# Nanobody design against a 4-oxalocrotonate tautomerase-like protein

The target is a 4-oxalocrotonate tautomerase-like domain-containing protein from Actinomycetes.

Target sequence: MPHLTVHVLEDDLVGREAELIEALTDAVVAVYGDWARDIVDVRLIGLPPGRWGIGGKPAQAPSPSVLFGIKEAAFGRPDAEDIVARLVSGVTDAIVAVFGEPVRSGVSVELVGSPAGRSGIGGVVITS

Starting nanobody, numbered sequentially along the chain: EVQLLESGGGEVQPGGSLRLSCAASGFTFSRFLMSWYRQAPGKQREWVSTISKDGSTYYAESVKGRFTISRDNAKNTLYLQMSSLRAEDTAVYYCATALSADFIEDEASYDYWGQGTLVTVKP

Structure prediction before any mutation:
């Protein structure tokens, strides 16, 4: 199941939470299909001033970053490169739609694959 | 232990109808999507249909308008109503579920499978 962890400055996030969740959900659904709408999992983590360091210093205006959880097997699909490109682009566009074009060049999206047997739900190991 | 058990397969004439059932146990049926797949002789297993936990339905283009997927969460049972059957629908039909899925048409997304039930549409 697609699960997104979003890191963003708290001061940038406040007041935009619902809009961001919706935009990111739409971006994932555009790749996964409408069936995914009720299972896309978006978690927003707002960082207070001084808690985001880049280059050994507190960052002044870091762009939002996304860790995108997906099954490792997705990377073995014949269309995997297209899927990755569409997810990276779509998630980036969703963030830009909420926070503005100036953040685009700094937005990062990392897809993190879960191997079979390395995750669980409800105390049950996922075998695929 | 998760178990999925298909039934309702058999022989039919072209244009006929069949209803497949899949009895599920060993997990909270209502929390997860359910799918039908089929495998024709000599072919790879292919996605047929999915029903989400909220009841939304999705179909492969080759069966759209002829097949209807449904679920009864009180009975932990998945159904596939097949109508206007054609020779190319001859296959072993499998029910499947995924605890976590990324792509419903990708069999690698599915954790549990039934043993299958054979549907034969006579030439």
């Amino acid at each position: 199941m697609p699960h997104l962890t979003v890191h963003v400055l708290e001061d940038d996030l406040v007041g935009r939470e619902a809009e961001l969740i919706e935009a990111l959900t739409d971006a994932v659904v555009a790749v996964y299909g409408d069936w995914a709408r009720d299972i896309v999992d978006v978690r927003l983590i707002g960082l207070p001033p001084g808690r985001w360091g880049i280059g050994g210093k507190p960052a002044q205006a870091p762009s939002p970053s996304v860790l995108f959880g997906i099954k490792e097997a997705a990377f073995g699909r014949p269309d995997a490169e297209d899927i990755v490109a569409r997810l990276v682009s779509g998630v980036t566009d969703a963030i830009v739609a909420v926070f503005g074009e100036p953040v685009r060049s700094g937005v990062s999206v990392e897809l993190v694959g879960s191997p079979a047997g390395r995750s669980g739900i409800g105390g049950v190991v996922i075998t695929s | 232990e998760v178990q999925l058990l298909e039934s309702g397969g058999g022989e039919v004439q072209p244009g006929g109808s069949l209803r497949l059932s899949c009895a599920a146990s060993g997990f909270t049926f209502s929390r997860f999507l359910m799918s039908w797949y089929r495998q024709a002789p000599g072919k790879q297993r292919e996605w047929v249909s999915t029903i989400s936990k909220d009841g939304s339905t999705y179909y492969a283009e080759s069966v759209k308008g002829r097949f209807t997927i449904s679920r009864d969460n009180a009975k932990n049972t998945l159904y596939l109503q097949m109508s206007s059957l054609r020779a190319e629908d001859t296959a072993v039909y499998y029910c499947a579920t995924a605890l976590s899925a990324d792509f419903i048409e990708d069999e690698a997304s599915y954790d549990y499978w039934g043993q299958g039930t054979l549907v034969t549409v006579k030439p």

All structures and effects on binding described here come from computation, not experiment.

## The end of CDR3

Problem 1. What happens when the binder's CDR3 changes from Y to T at position 110?

Solution. The mutation is predicted to be strongly deleterious, so the starting design remains the parent sequence. Y110 only grazes target S128, yet the variant cannot be placed reliably on the target. Direct contacts do not explain this, though the ring may support the loop's shape.

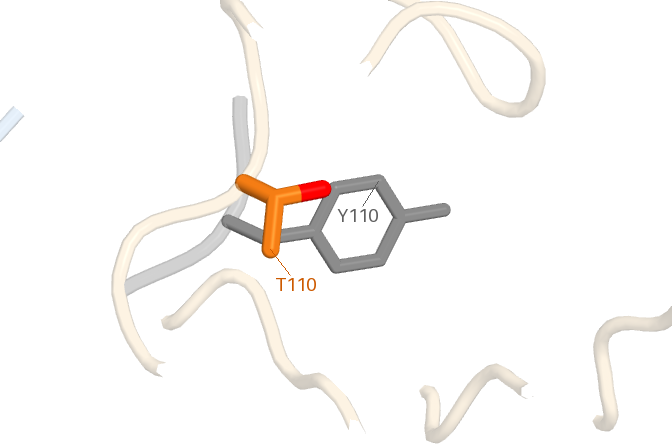
Y to T at position 110, with the old side chain gray and the new one orange; target residues, blue in close-ups, are too distant to appear here. The close-ups each come from a single predicted structure, whose polar contacts are dashed; only those that persist from model to model count as bonds in the text.

Problem 2. How does the neighboring mutation, S to T at position 109, fare?

Solution. It ranks higher and joins the parent sequence. The backbone at 109 keeps its hydrogen bond to target K71 and adds one to target S128. Binder D111 gains a salt bridge with K71, while binder S100 stops packing against target M1. Threonine's branched side chain may steady the backbone in a useful conformation.

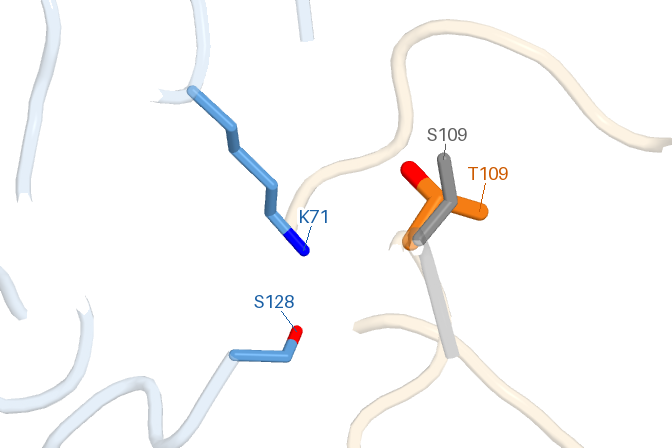
S to T at position 109, with target K71 and S128.

## Around target W35 and D38

Problem 3. What follows from combining D to K at position 54, in CDR2, with A to L at position 101, in CDR3?

Solution. The result is a better predicted binder, and both mutations are kept. D54 puts a negative charge near target D38, whereas K54 packs against that residue and forms a salt bridge. L101 retains alanine's backbone hydrogen bond with target M1 and its packing against target W35. Elsewhere, binder E105 gains a salt bridge with target R77, and binder T109 settles against target K71. Turning repulsion into attraction plausibly helps, but the trial isolates neither mutation.

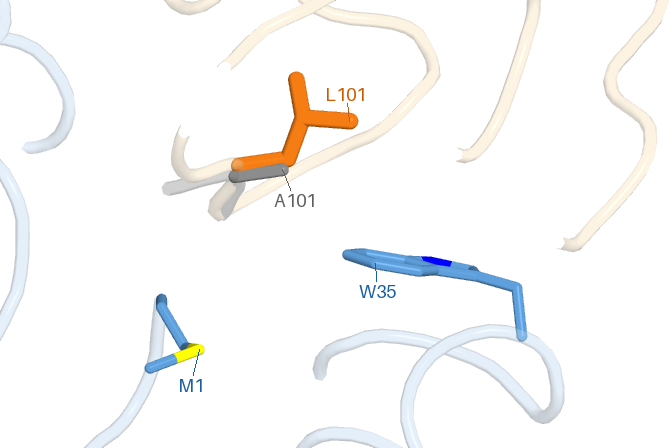
A to L at position 101, with target M1 and W35.

Problem 4. How does L to Y at position 33, in CDR1, compare with the parent sequence?

Solution. It is inferior by the score and is dropped. L33 rests against target W35, while tyrosine merely brushes target I39. Despite new contacts elsewhere, binder K54 loses its salt bridge with target D38, and binder Y58 its packing against target D34. The larger ring may shift CDR2 out of place.

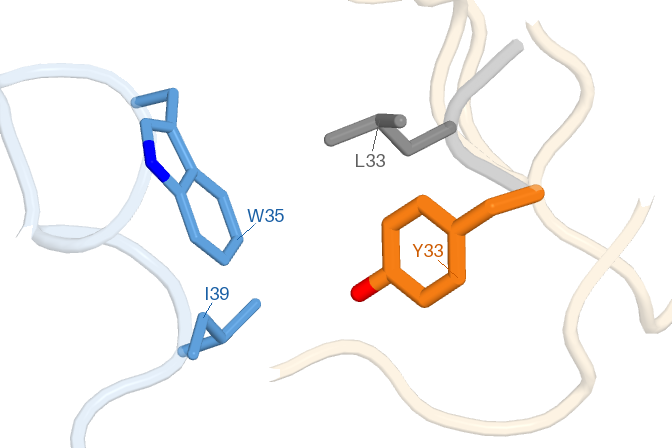
L to Y at position 33, with target W35 and I39.

## CDR3 beside target K71 and R77

Problem 5. What is the effect of D to F at position 106, in CDR3?

Solution. The mutation is predicted to be beneficial and is carried forward. Aspartate's salt bridge with target R77 disappears, but phenylalanine still packs against R77 and also covers target A74 and G76. Binder F103 and T109 gain packing nearby. Broader nonpolar contact appears to outweigh the lost charge pair, perhaps because binder E105 still partners R77.

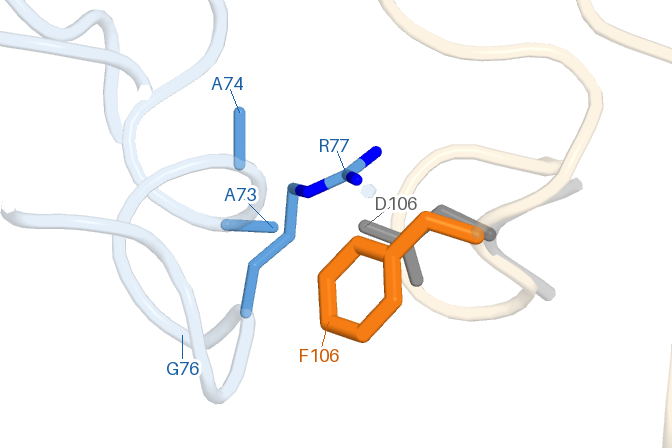
D to F at position 106, with target A73, A74, G76 and R77.

Problem 6. What does A to S at position 98, near the start of CDR3, do?

Solution. It is predicted to be roughly neutral, and the parent sequence keeps alanine. Serine turns a glancing contact with target K71 into a hydrogen bond. The cost of taking polar groups out of water may cancel that gain.

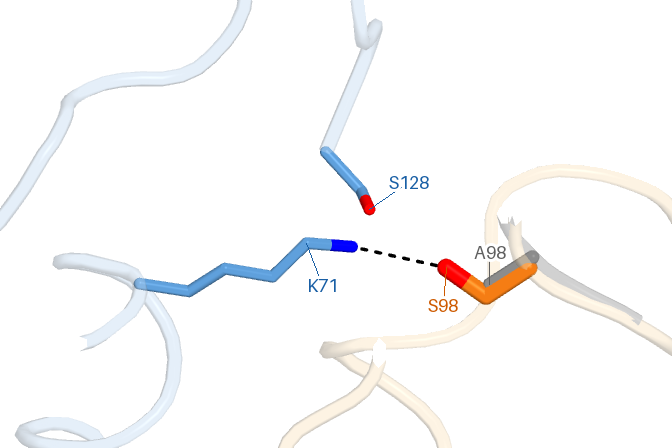
A to S at position 98, with target K71 and S128.

Problem 7. Where does A to Y at position 108, also in CDR3, rank?

Solution. It ranks far lower and is discarded. Alanine lightly touches target A73 and S128, but tyrosine finds no stable partner. Binder D102, F103 and F106 lose packing against target Y32, I70 and G76, respectively, suggesting that the added bulk disturbs how the loop sits.

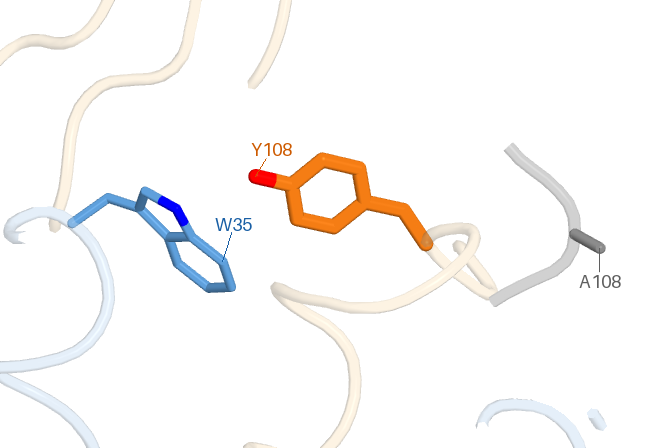
A to Y at position 108, with target W35 and the old binder overlaid on the new pose.

Problem 8. What happens when CDR3 takes both T to Y at position 109 and D to M at position 111?

Solution. This is a much poorer predicted binder, so neither mutation stays. In the parent sequence, T109 fits against target K71, A73 and A74, while D111 pairs with K71 and hydrogen-bonds to target S128. The variant has no dependable modelled arrangement. Crowding at 109, lost charge at 111, or both could be responsible.

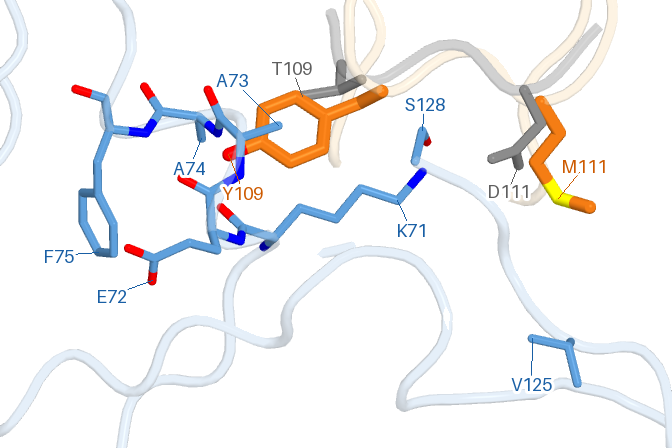
T to Y at position 109 and D to M at position 111, overlaid on the parent pose near target K71, A73, A74 and S128.

Problem 9. How does K to R at position 54 fare together with D to Y at position 111?

Solution. The pair is far inferior by the score and is set aside. The variant's placement is uncertain, leaving its contacts unknown. Arginine preserves the positive charge that faces target D38, whereas tyrosine cannot replace the salt bridge to target K71. That makes 111 the likelier cause, without proving it.

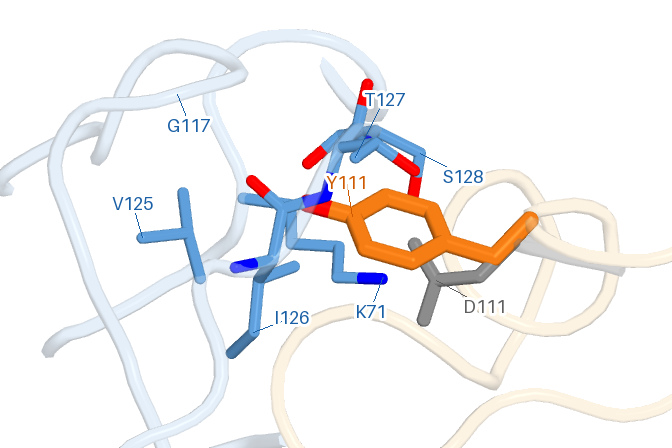
D to Y at position 111, overlaid on the parent pose near target K71, T127 and S128.

Problem 10. What comes of E to D at position 105 plus T to L at position 109, both in CDR3?

Solution. The combination ranks much lower, leaving the parent sequence unchanged. No trustworthy complex emerges. Aspartate may be too short to reach target R77 as glutamate does, and leucine may overfill threonine's place beside target A73 and A74. Their effects cannot be separated.

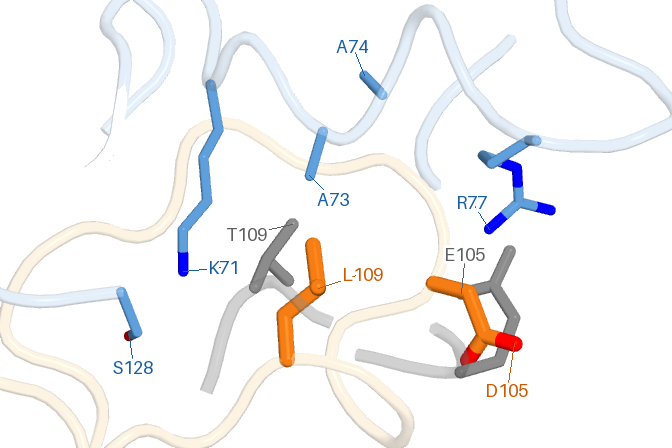
E to D at position 105 and T to L at position 109, with target K71, A73, A74, R77 and S128.

## The surface at target D34 and W35

Problem 11. What is predicted for Y to R at position 58, in CDR2, with L to K at position 101, in CDR3?

Solution. Together they are predicted to be highly deleterious, and neither is retained. Y58 and L101 both lie against target W35, and the variant cannot be positioned with confidence. Charged replacements may suit this nonpolar contact poorly, even with acidic target D34 nearby.

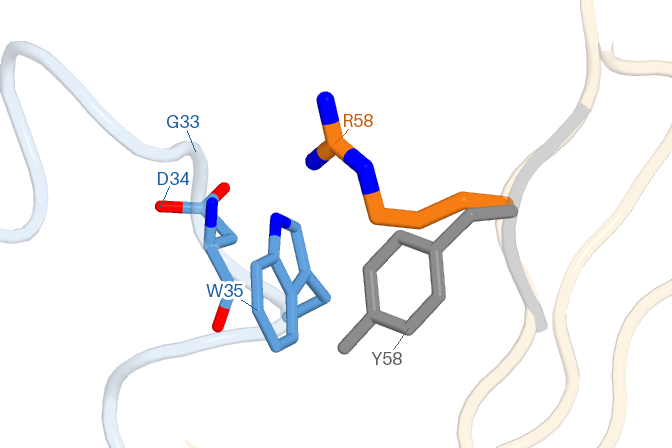
Y to R at position 58, overlaid on the parent pose near target G33, D34 and W35.

Problem 12. What about Y to F at position 58 alone?

Solution. It ranks about level with the parent sequence, which keeps tyrosine. Either ring packs against target D34 and W35, so the hydroxyl appears to contribute little.

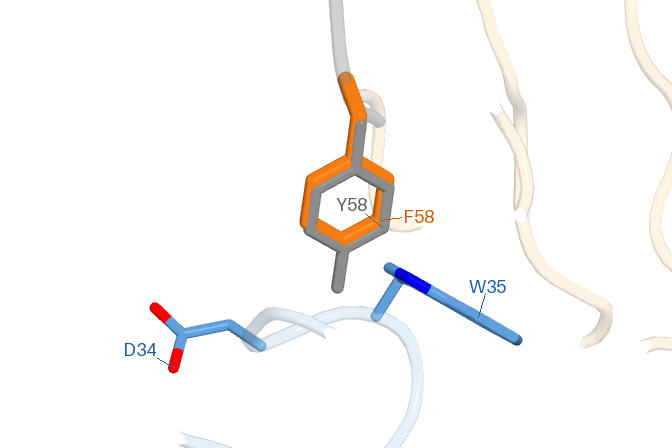
Y to F at position 58, with target D34 and W35.

## CDR3 across target M1, K71 and R77

Problem 13. How does the binder respond to D to M at position 102, within CDR3?

Solution. It becomes a far poorer predicted binder, so aspartate stays. D102 hydrogen-bonds to target Y32 and to the backbone of target M1 and K71. Methionine packs in the same site and reaches target P2, but makes none of those bonds. Binder L33 and F103 also lose packing against target W35 and I70, respectively. This site seems to need a strong hydrogen-bond acceptor.

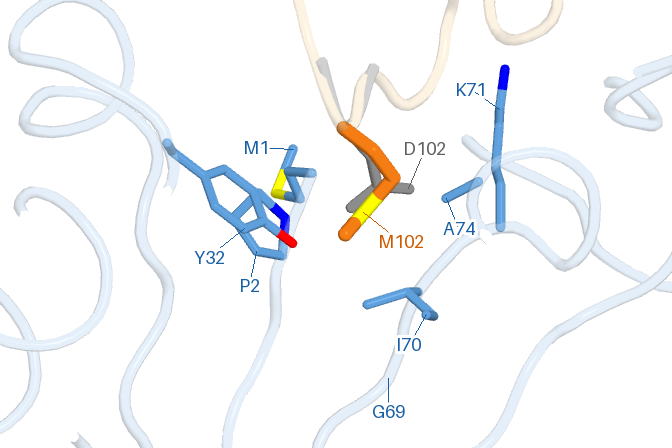
D to M at position 102, with target M1, P2, Y32, I70 and K71.

Problem 14. What results from S to V at position 100 with T to I at position 109, both in CDR3?

Solution. By the score the variant is greatly inferior, and it is not adopted. V100 packs against target M1, K71 and I126 but lacks serine's hydrogen bond to the M1 backbone. I109 holds on to K71 while losing the bond to target S128 and the packing against target A73 and A74. Binder D102 also loses its bond to M1. The new contacts apparently cannot repay these losses, though each mutation's share is unknown.

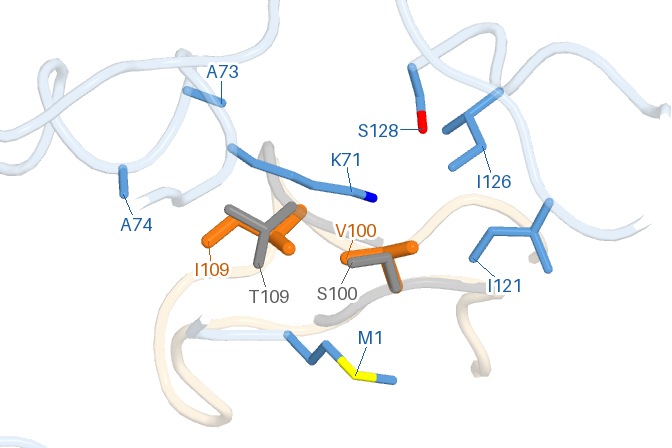
S to V at position 100 and T to I at position 109, with target M1, K71, A73, A74, I126 and S128.

Problem 15. What is the effect of E to Y at position 105, in CDR3?

Solution. It ranks far lower, and glutamate is retained. Tyrosine cannot form E105's salt bridge with target R77, and the variant's position on the target is unresolved. With phenylalanine already at binder position 106, the remaining acidic partner for R77 may be hard to spare.

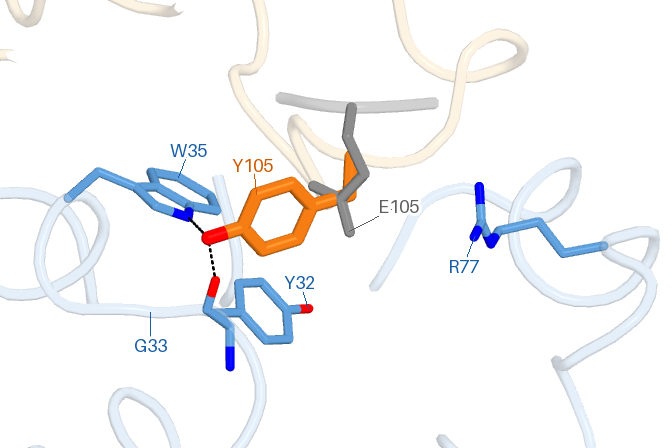
E to Y at position 105, with target Y32, G33, W35 and R77.

## The whole interface

The best design ranks far higher than the start. It carries D to K at position 54, A to L at position 101, D to F at position 106 and S to T at position 109.

Final sequence: EVQLLESGGGEVQPGGSLRLSCAASGFTFSRFLMSWYRQAPGKQREWVSTISKKGSTYYAESVKGRFTISRDNAKNTLYLQMSSLRAEDTAVYYCATALSLDFIEFEATYDYWGQGTLVTVKP

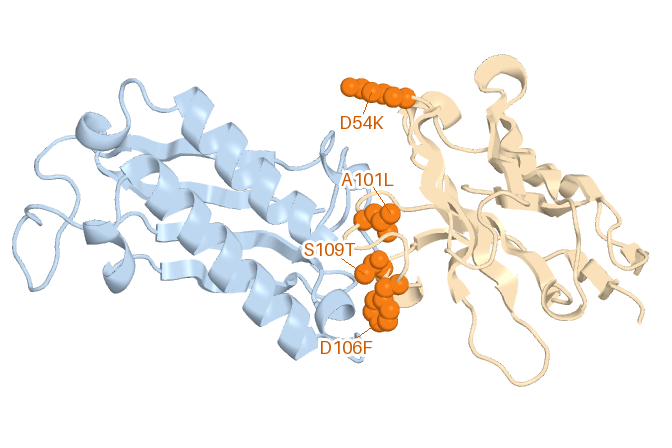
The final complex, with the target pale blue, the binder pale orange and side chains that differ from the start as orange spheres.

The predictions favor an interface carried mainly by CDR3, with well-placed polar side chains: aspartate at 102 for hydrogen bonds to target M1, Y32 and K71, glutamate at 105 for target R77, and compact threonine at 109. Combined mutations give less direct support for serine at 100, aspartate at 111 and a CDR2 lysine at 54 facing target D38.

Around these, the favored packing is nonpolar. Binder L33, L101, I104 and an aromatic ring at 58 gather around target W35, while binder F106 covers target A74, G76 and R77. Binder L99 and F103 add further packing, although they, like I104, are untested.

The predictions argue against tyrosine at binder positions 33 or 108, threonine in place of Y110, and giving up the acids at 102 or 105. More tentatively, they disfavor larger residues at 109 and positive charges beside target W35.